The surface this binder covers, on a thioredoxin-like protein from Bacillales, is an exposed strand edge and the helices beside it. The binder is a 65-residue minibinder that lays its fourth strand along that edge. Every structure and outcome here is computed, by modeling each interface and then evaluating it, rather than measured.

Here is the target: MKPIRYMLLGFLAIIIFSGCSKSSKEFIEELKPQHSNYKLHLFYTDGSTPYNEMNEVQVFINSSPVFKDNITEMNGHDYSERLNKKLKKLGITTYPMYVLMNKDGVVYKSPYLSEMKSLIKQELKLN

And here is the starting design, our first baseline: MKKRFKVKLGEFIVDAELVKEGDNIMLFVFVDEENFPKELRELIEDFKAEVRKENPDLFAFTRIR

Folding the sequences together gives this model.
Amino acid sequence: MKPIRYMLLGFLAIIIFSGCSKSSKEFIEELKPQHSNYKLHLFYTDGSTPYNEMNEVQVFINSSPVFKDNITEMNGHDYSERLNKKLKKLGITTYPMYVLMNKDGVVYKSPYLSEMKSLIKQELKLN
Amino acid sequence: MKKRFKVKLGEFIVDAELVKEGDNIMLFVFVDEENFPKELRELIEDFKAEVRKENPDLFAFTRIR
């Protein structure tokens, strides 16, 4: 058999690895806002139900018309190993993780809600 | 937990929950990560927008399990 067959097998392996990169881009598109200028994602620690943190987010967003008008979409993501593998490809390895998205992609990420609040104020030009 | 109920969104039926935390009420809409197609994502965001229109201070969170 000619060596061309071995080149095709190597080419298929490259395609398979490229598919993993495509899956990461598809995941990013799923995180983007649909109606809002921004979408806030909360990625939870394993076994966590962080109702206090989600309430704190709601209180924060309601504290200003600027926040209310710009951040109207919020998702909480329960931990799973499948989700963890997707997040690792995005460089997210610390939980919990707060991620702010716009229509172009990731704007900010932080494991600390207090820091995320400050970053949102900065993004929306509030002093 | 305060109240659990189901919501029909097009051909989908999703679980929802109202939870009181302190003086605030939160609405959760539950989906499974493995069964969360684009059509359902769009219907849920439309539903959340309608809830907010009727209840301006109530945010609905999508909770992905």
């Amino acid at each position: 058999m000619k060596p061309i067959r071995y080149m095709l097998l190597g080419f298929l392996a490259i395609i398979i690895f490229s598919g993993c990169s495509k899956s990461s881009k598809e995941f990013i598109e799923e995180l983007k806002p649909q109606h809002s200028n921004y979408k806030l994602h909360l990625f939870y620690t394993d076994g966590s139900t962080p109702y206090n943190e989600m309430n704190e987010v709601q209180v924060f967003i309601n504290s200003s018309p600027v926040f209310k008008d710009n951040i109207t979409e919020m998702n909480g993501h329960d931990y799973s190993e499948r989700l963890n593998k997707k997040l690792k490809k995005l460089g997210i390895t610390t939980y919990p993780m707060y991620v702010l998205m716009n229509k172009d992609g990731v704007v900010y990420k932080s494991p600390y809600l207090s820091e995320m609040k400050s970053l949102i104020k900065q993004e929306l030009k509030l002093n | 937990m305060k109240k659990r109920f189901k919501v029909k969104l097009g051909e989908f039926i999703v679980d929802a929950e109202l939870v009181k935390e302190g003086d605030n009420i939160m609405l959760f809409v539950f989906v499974d990560e493995e069964n969360f197609p684009k059509e359902l994502r769009e219907l849920i965001e439309d539903f959340k927008a309608e809830v907010r229109k009727e209840n301006p201070d109530l945010f609905a969170f999508t909770r992905i399990r």

We begin with E17R, E34R and F61K. The binder's Glu17 hydrogen-bonds to target Tyr51, its Glu34 forms a salt bridge with target Arg82, and its Phe61 rests on target Met54, Gln58 and Met74. The modeled complex suggests that these edits greatly loosen binding. No reliable pose emerges. A lysine between two methionines and an arginine facing another arginine are both plausible culprits.

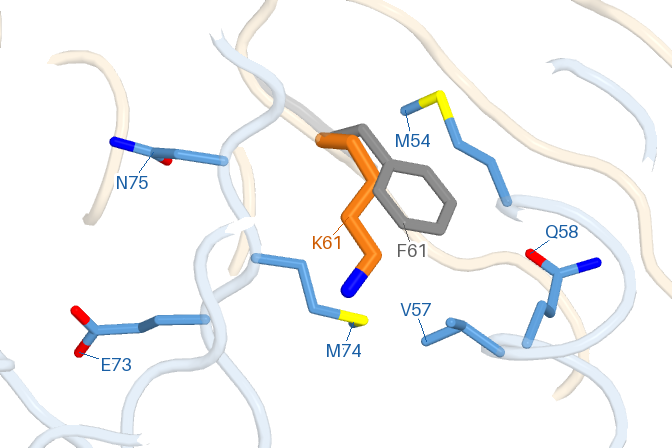
F61K, laid onto the earlier pose near target Met54, Gln58 and Met74, with the old side chain gray, the new one orange and target residues blue. The close-ups each come from a single predicted structure, whose polar contacts are dashed; the description keeps to bonds found in a majority of the models.

Next come P56A and T62V. The binder's loop residue Pro56 only grazes the target, while its Thr62 pairs backbone to backbone with target Met74 and Gly76 and hydrogen-bonds to Asn75. Predicted engagement of the target wanes sharply. Valine keeps the strand pairing but lacks the hydroxyl for that last bond. Losing proline may also relax the loop, and we cannot separate the two effects.

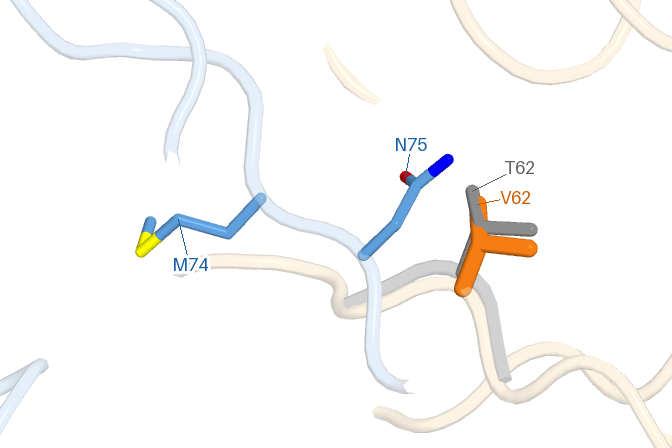
T62V beside target Met74 and Asn75.

Now take E34W, D57N and T62L. The binder's Glu34 and Asp57 form salt bridges with target Arg82 and Lys68, respectively, and its Thr62 bonds to target Asn75. Following these edits, predicted binding is greatly reduced. Tryptophan hardly reaches Arg82, asparagine offers Lys68 only a hydrogen bond, and leucine packs on Asn75 without bonding. The polar losses may add up.

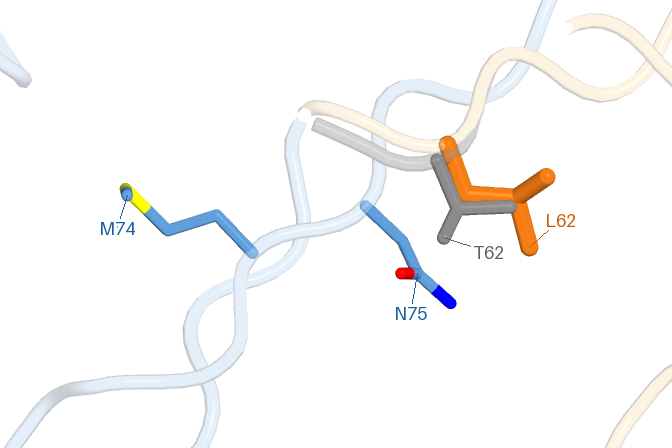
T62L beside target Met74 and Asn75.

L58A trims a binder loop leucine that just brushes target Gln58. In comparison to the baseline, this mutant shows essentially no change in predicted affinity. Alanine makes no steady contact, so the leucine probably contributes little directly.

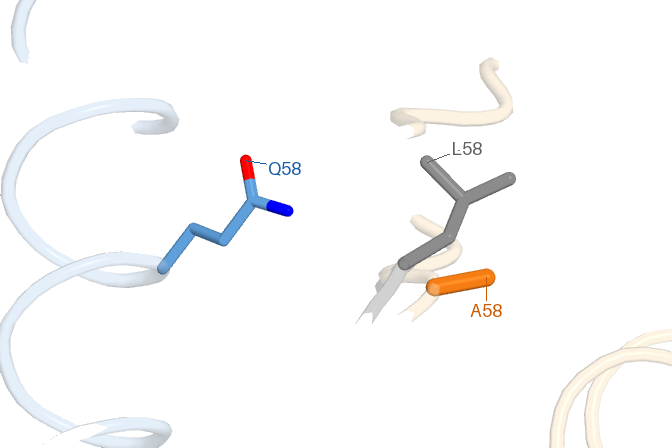
L58A near target Gln58.

The next mutant combines E17R, L58V and F61Y, changing the binder's hydrogen bond to target Tyr51, its light touch on target Gln58, and its ring against target Met54, Gln58 and Met74. So, mutant versus baseline: they are predicted to bind about the same. Arginine still bonds to Tyr51, and valine has no steady contact. Tyrosine keeps both methionines and adds a hydrogen bond to the Met54 backbone. Since E17R is tolerated here, the first mutant's trouble more likely came from its other edits.

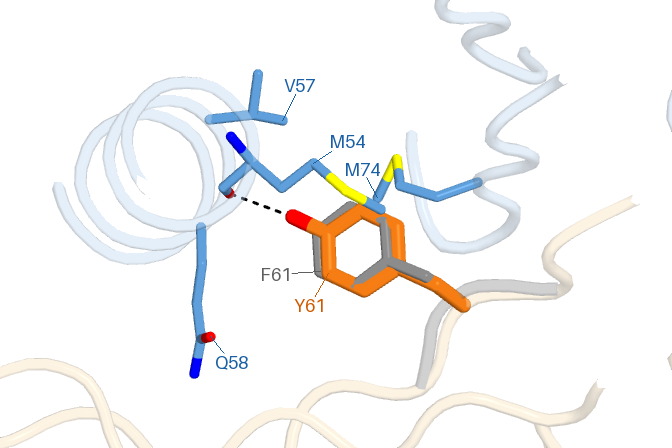
F61Y among target Met54, Val57, Gln58 and Met74.

Consider F59L. On the binder's fourth strand, Phe59 packs against target Gln58, Ile61, Asn62, Thr72 and Met74. The predicted effect on target engagement is a plain improvement, and this mutant becomes the baseline. Leucine keeps Gln58, Ile61 and Met74, along with a backbone bond to Gln58, and gives up Asn62 and Thr72. A smaller hydrophobic side chain apparently fits this site more comfortably, even though it touches less.

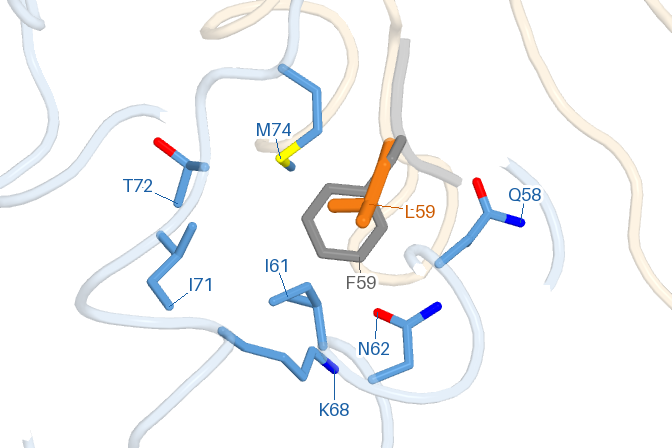
F59L among target Gln58, Ile61, Asn62, Thr72 and Met74.

Then we have P56K, L58M and L59E. The binder's Pro56 and Leu58 skim the surface, while its Leu59 sits against target Gln58, Ile61 and Met74. The model suggests that these edits loosen binding drastically. It finds no dependable pose. Burying a carboxylate against hydrophobic side chains is a likely cost, though the loop edits may contribute.

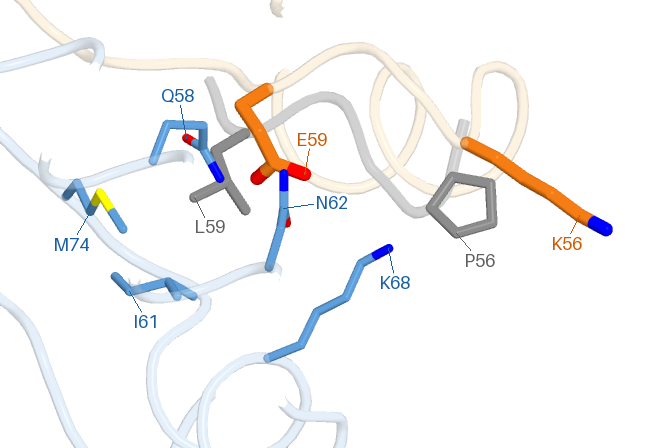
L59E and P56K near target Gln58, Ile61, Asn62, Lys68 and Met74.

With V19Y, L58Q and T62W, we change the binder's Val19, which packs on target Tyr51, its lightly touching Leu58, and its Thr62, which pairs with the target strand. Modeled engagement falls steeply. Tyrosine still packs on Tyr51, and glutamine makes little contact. Tryptophan rests on target Asn75 but loses the hydrogen bond to it and the backbone pairing with target Met74, so its bulk may pry the strands apart.

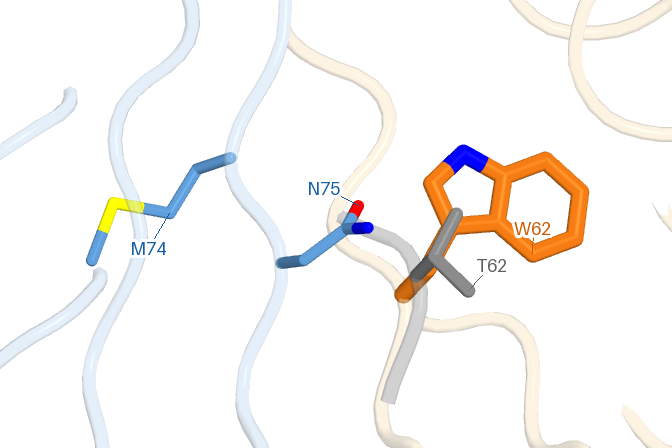
T62W beside target Met74 and Asn75.

Turn to K2I and M26I. The binder's Lys2 lies on target Tyr51, and its Met26 on target Met54 and Asn55. After these edits, predicted binding is reduced. The first isoleucine has no steady contact, and the second keeps only Asn55. Both original side chains are long and flexible, and shorter, branched ones may not reach as well.

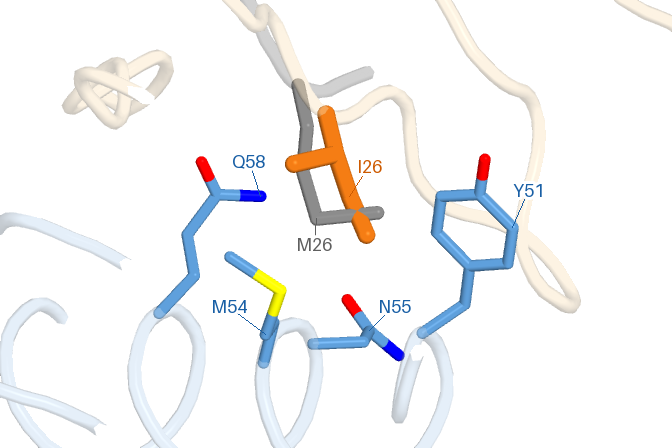
M26I facing target Tyr51, Met54, Asn55 and Gln58.

L59M replaces the binder leucine that packs on target Gln58, Ile61 and Met74. Compared with the baseline, the mutant shows about the same predicted affinity, and leucine stays. Methionine keeps those contacts and adds target Thr72. It is similar in volume and also hydrophobic, which may be what the site needs.

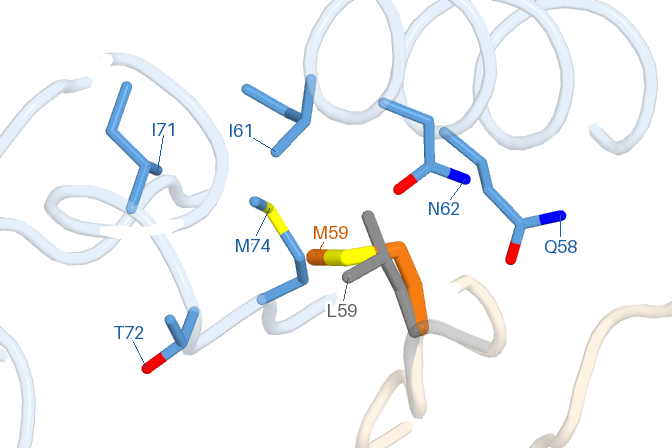
L59M among target Gln58, Ile61, Thr72 and Met74.

Now for D46K, D57F and F61L. The binder's helical Asp46 hydrogen-bonds to target Gln34 and His35, its Asp57 pairs with target Lys68, and its Phe61 covers target Met54, Val57, Gln58 and Met74. Set against the baseline, this mutant is predicted to bind far more weakly. Lysine makes no steady contact, and phenylalanine cannot form the salt bridge. Leucine keeps both methionines, so the lost aspartates may matter more, though no edit is isolated.

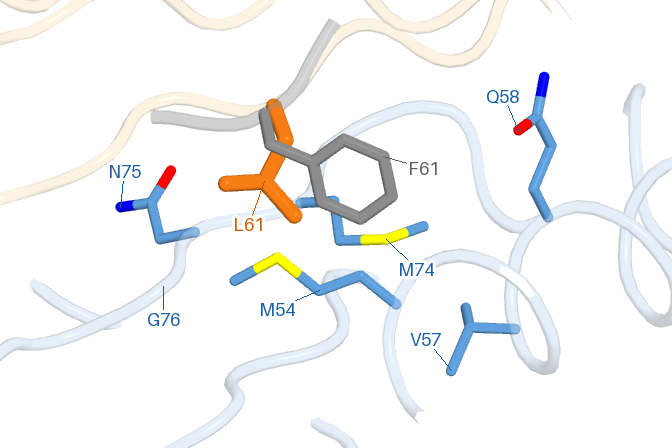
F61L among target Met54, Val57, Gln58, Met74 and Asn75.

L58K puts a charge where the binder's leucine brushes target Gln58. The computed effect on engagement is a plain reduction. Lysine makes the same faint contact, while binder Asp57 and Phe61 lose packing on target Asn62 and Val57, respectively. The loop may shift, but the position's own contacts do not explain the result.

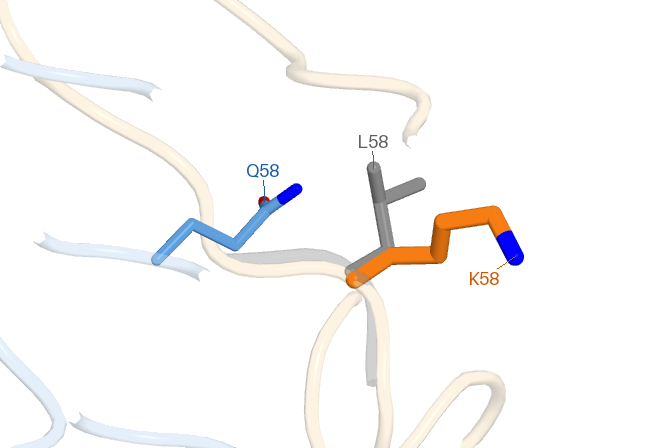
L58K near target Gln58.

L59W enlarges the binder side chain that sits against target Gln58, Ile61 and Met74. The modeled complex suggests much looser binding. Yet tryptophan keeps those contacts, adds target Asn62, Lys68 and Thr72, and even hydrogen-bonds to Asn62. Given that leucine also outperforms phenylalanine, the likely problem is crowding. Touching more residues need not mean fitting better.

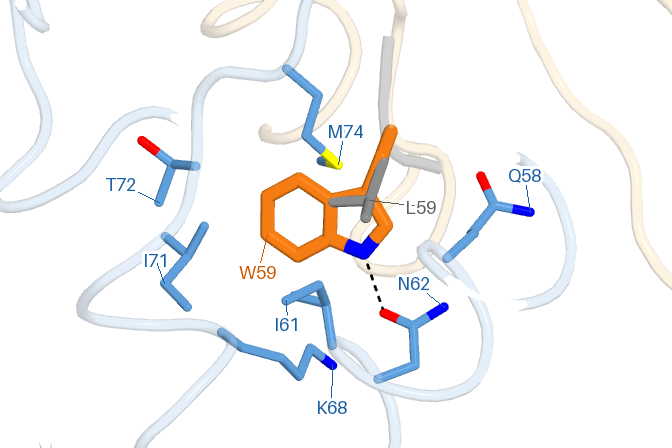
L59W among target Gln58, Ile61, Asn62, Lys68, Thr72 and Met74.

Next are F28I and D46T. The binder's Phe28 packs on target Tyr51 and Met54, and its Asp46 bonds to target Gln34 and His35. Predicted engagement persists about unchanged, and we keep the baseline. Isoleucine preserves both packing contacts, while threonine scarcely meets His35. Neither the ring nor the aspartate's bonds appear essential, which weakens the case against D46K earlier.

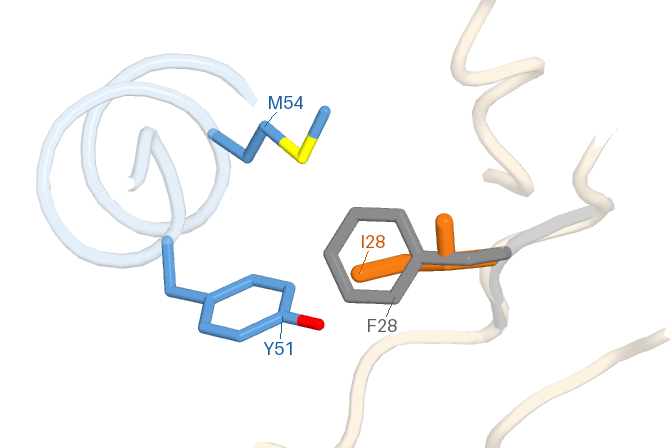
F28I against target Tyr51 and Met54.

R52K and R63T replace two binder arginines. Arg52 bonds to the backbone of target Lys68 and packs on target Thr72, while Arg63 forms a salt bridge with target Asp78. Following these edits, predicted binding is enhanced, and both enter the baseline. Lysine keeps only Thr72, and threonine lightly touches target Tyr44, Thr49, Met54 and Gly76. Binder Phe28 gains target Thr49, perhaps because there is now room, but the contacts offer no clear explanation. Binder Thr62 also loses its bond to target Asn75, so that bond seems dispensable.

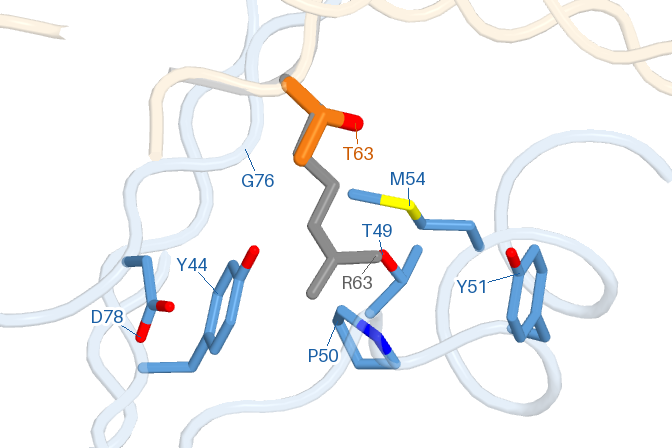
R63T near target Tyr44, Thr49, Met54, Gly76 and Asp78.

F30Q, E45Q and A49Q bring in three glutamines. The binder's Phe30 grazes target Thr49 and Tyr51, and its Ala49 grazes target His35. Its Glu45 packs on target Gln34 and Glu73 and forms a salt bridge with target Lys39. Relative to the baseline, the mutant shows a loss of predicted affinity. Binder Gln30 has no steady contact, and Gln45 keeps only target Gln34. Binder Gln49 gains packing on His35 and a bond to target Thr72. The lost salt bridge may outweigh both that gain and relief from the like charge of Glu73.

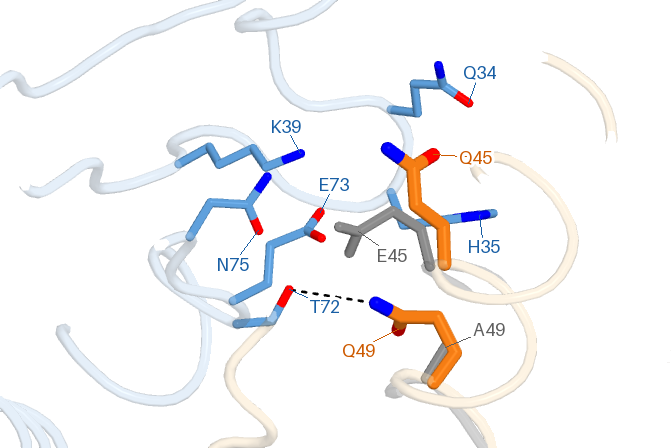
E45Q and A49Q facing target Gln34, His35, Lys39, Thr72 and Glu73.

Now consider E21M, N24G and F61I. The binder's Glu21 hardly touches target Asn52 and Asn55, its Asn24 bonds to Asn55, and its Phe61 packs on target Met54, Gln58 and Met74. So, mutant versus baseline: the mutant is predicted to bind tighter, and all three edits carry forward. Methionine spreads across target Tyr51, Asn52 and Asn55, while glycine gives up the hydrogen bond. Isoleucine keeps both target methionines and picks up target Asn75. Better packing is a plausible reason, though the credit belongs to the set.

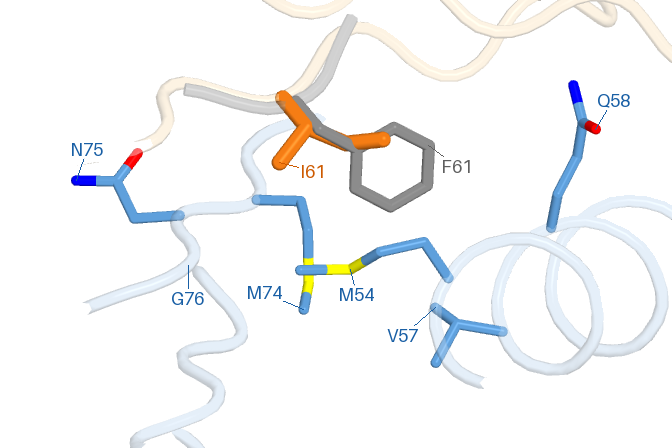
F61I among target Met54, Gln58, Met74 and Asn75.

Take R41M and L59K. The binder's Arg41 packs on target Glu30, and its Leu59 now rests on target Val57, Gln58 and Met74. The predicted effect on engagement is a large reduction. Methionine still meets Glu30, but lysine leaves the hydrophobic site and bonds to target Asn55 and, through its backbone, target Asn62. The pose shifts, probably to avoid burying the charge.

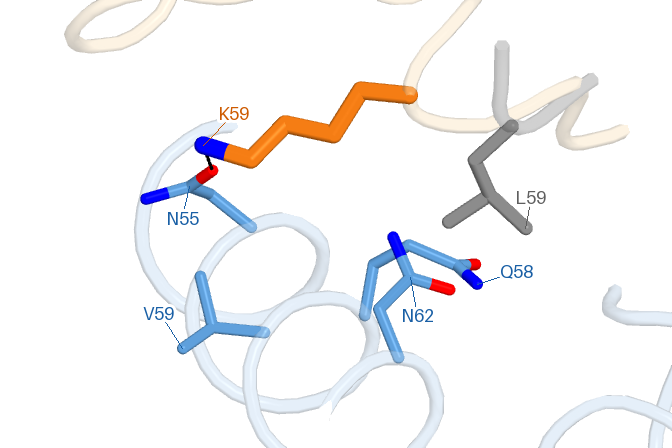
L59K near target Asn55, Gln58, Val59 and Asn62, with the old binder laid onto the new pose.

The best design overall therefore carries E21M, N24G, R52K, F59L, F61I and R63T. It has a confidently modeled interface and is predicted to bind far better than the start.

Here is its sequence: MKKRFKVKLGEFIVDAELVKMGDGIMLFVFVDEENFPKELRELIEDFKAEVKKENPDLLAITTIR

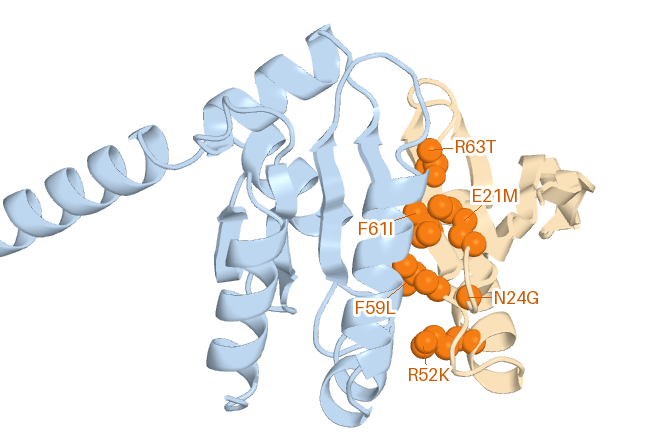
The final complex, with the target pale blue, the binder pale orange and the changed side chains as orange spheres.

What does this target want? The predictions favor a binder strand whose positions 62 and 64 pair with the backbone of target Met74, Gly76 and Asp78. Threonine is the safest choice at 62, since every mutant replacing it fares far worse, though always with other edits. Beside the target's Met54 and Met74, they favor medium hydrophobic side chains: leucine or methionine at binder position 59, the best-supported lesson, and isoleucine at 61, where aromatic rings are also tolerated.

Around target Tyr51, Met54 and Asn55, the favored binder offers methionines at 21 and 26 and a hydrophobic residue at 28. At the rim, the predictions tentatively favor keeping binder Glu45 opposite target Lys39 and binder Asp57 opposite target Lys68, whereas the salt bridge to target Asp78 can go. They argue against tryptophan at 59 and lysine at 58 and, on evidence from combined edits, against charges at 59 or 61 and bulk at 62.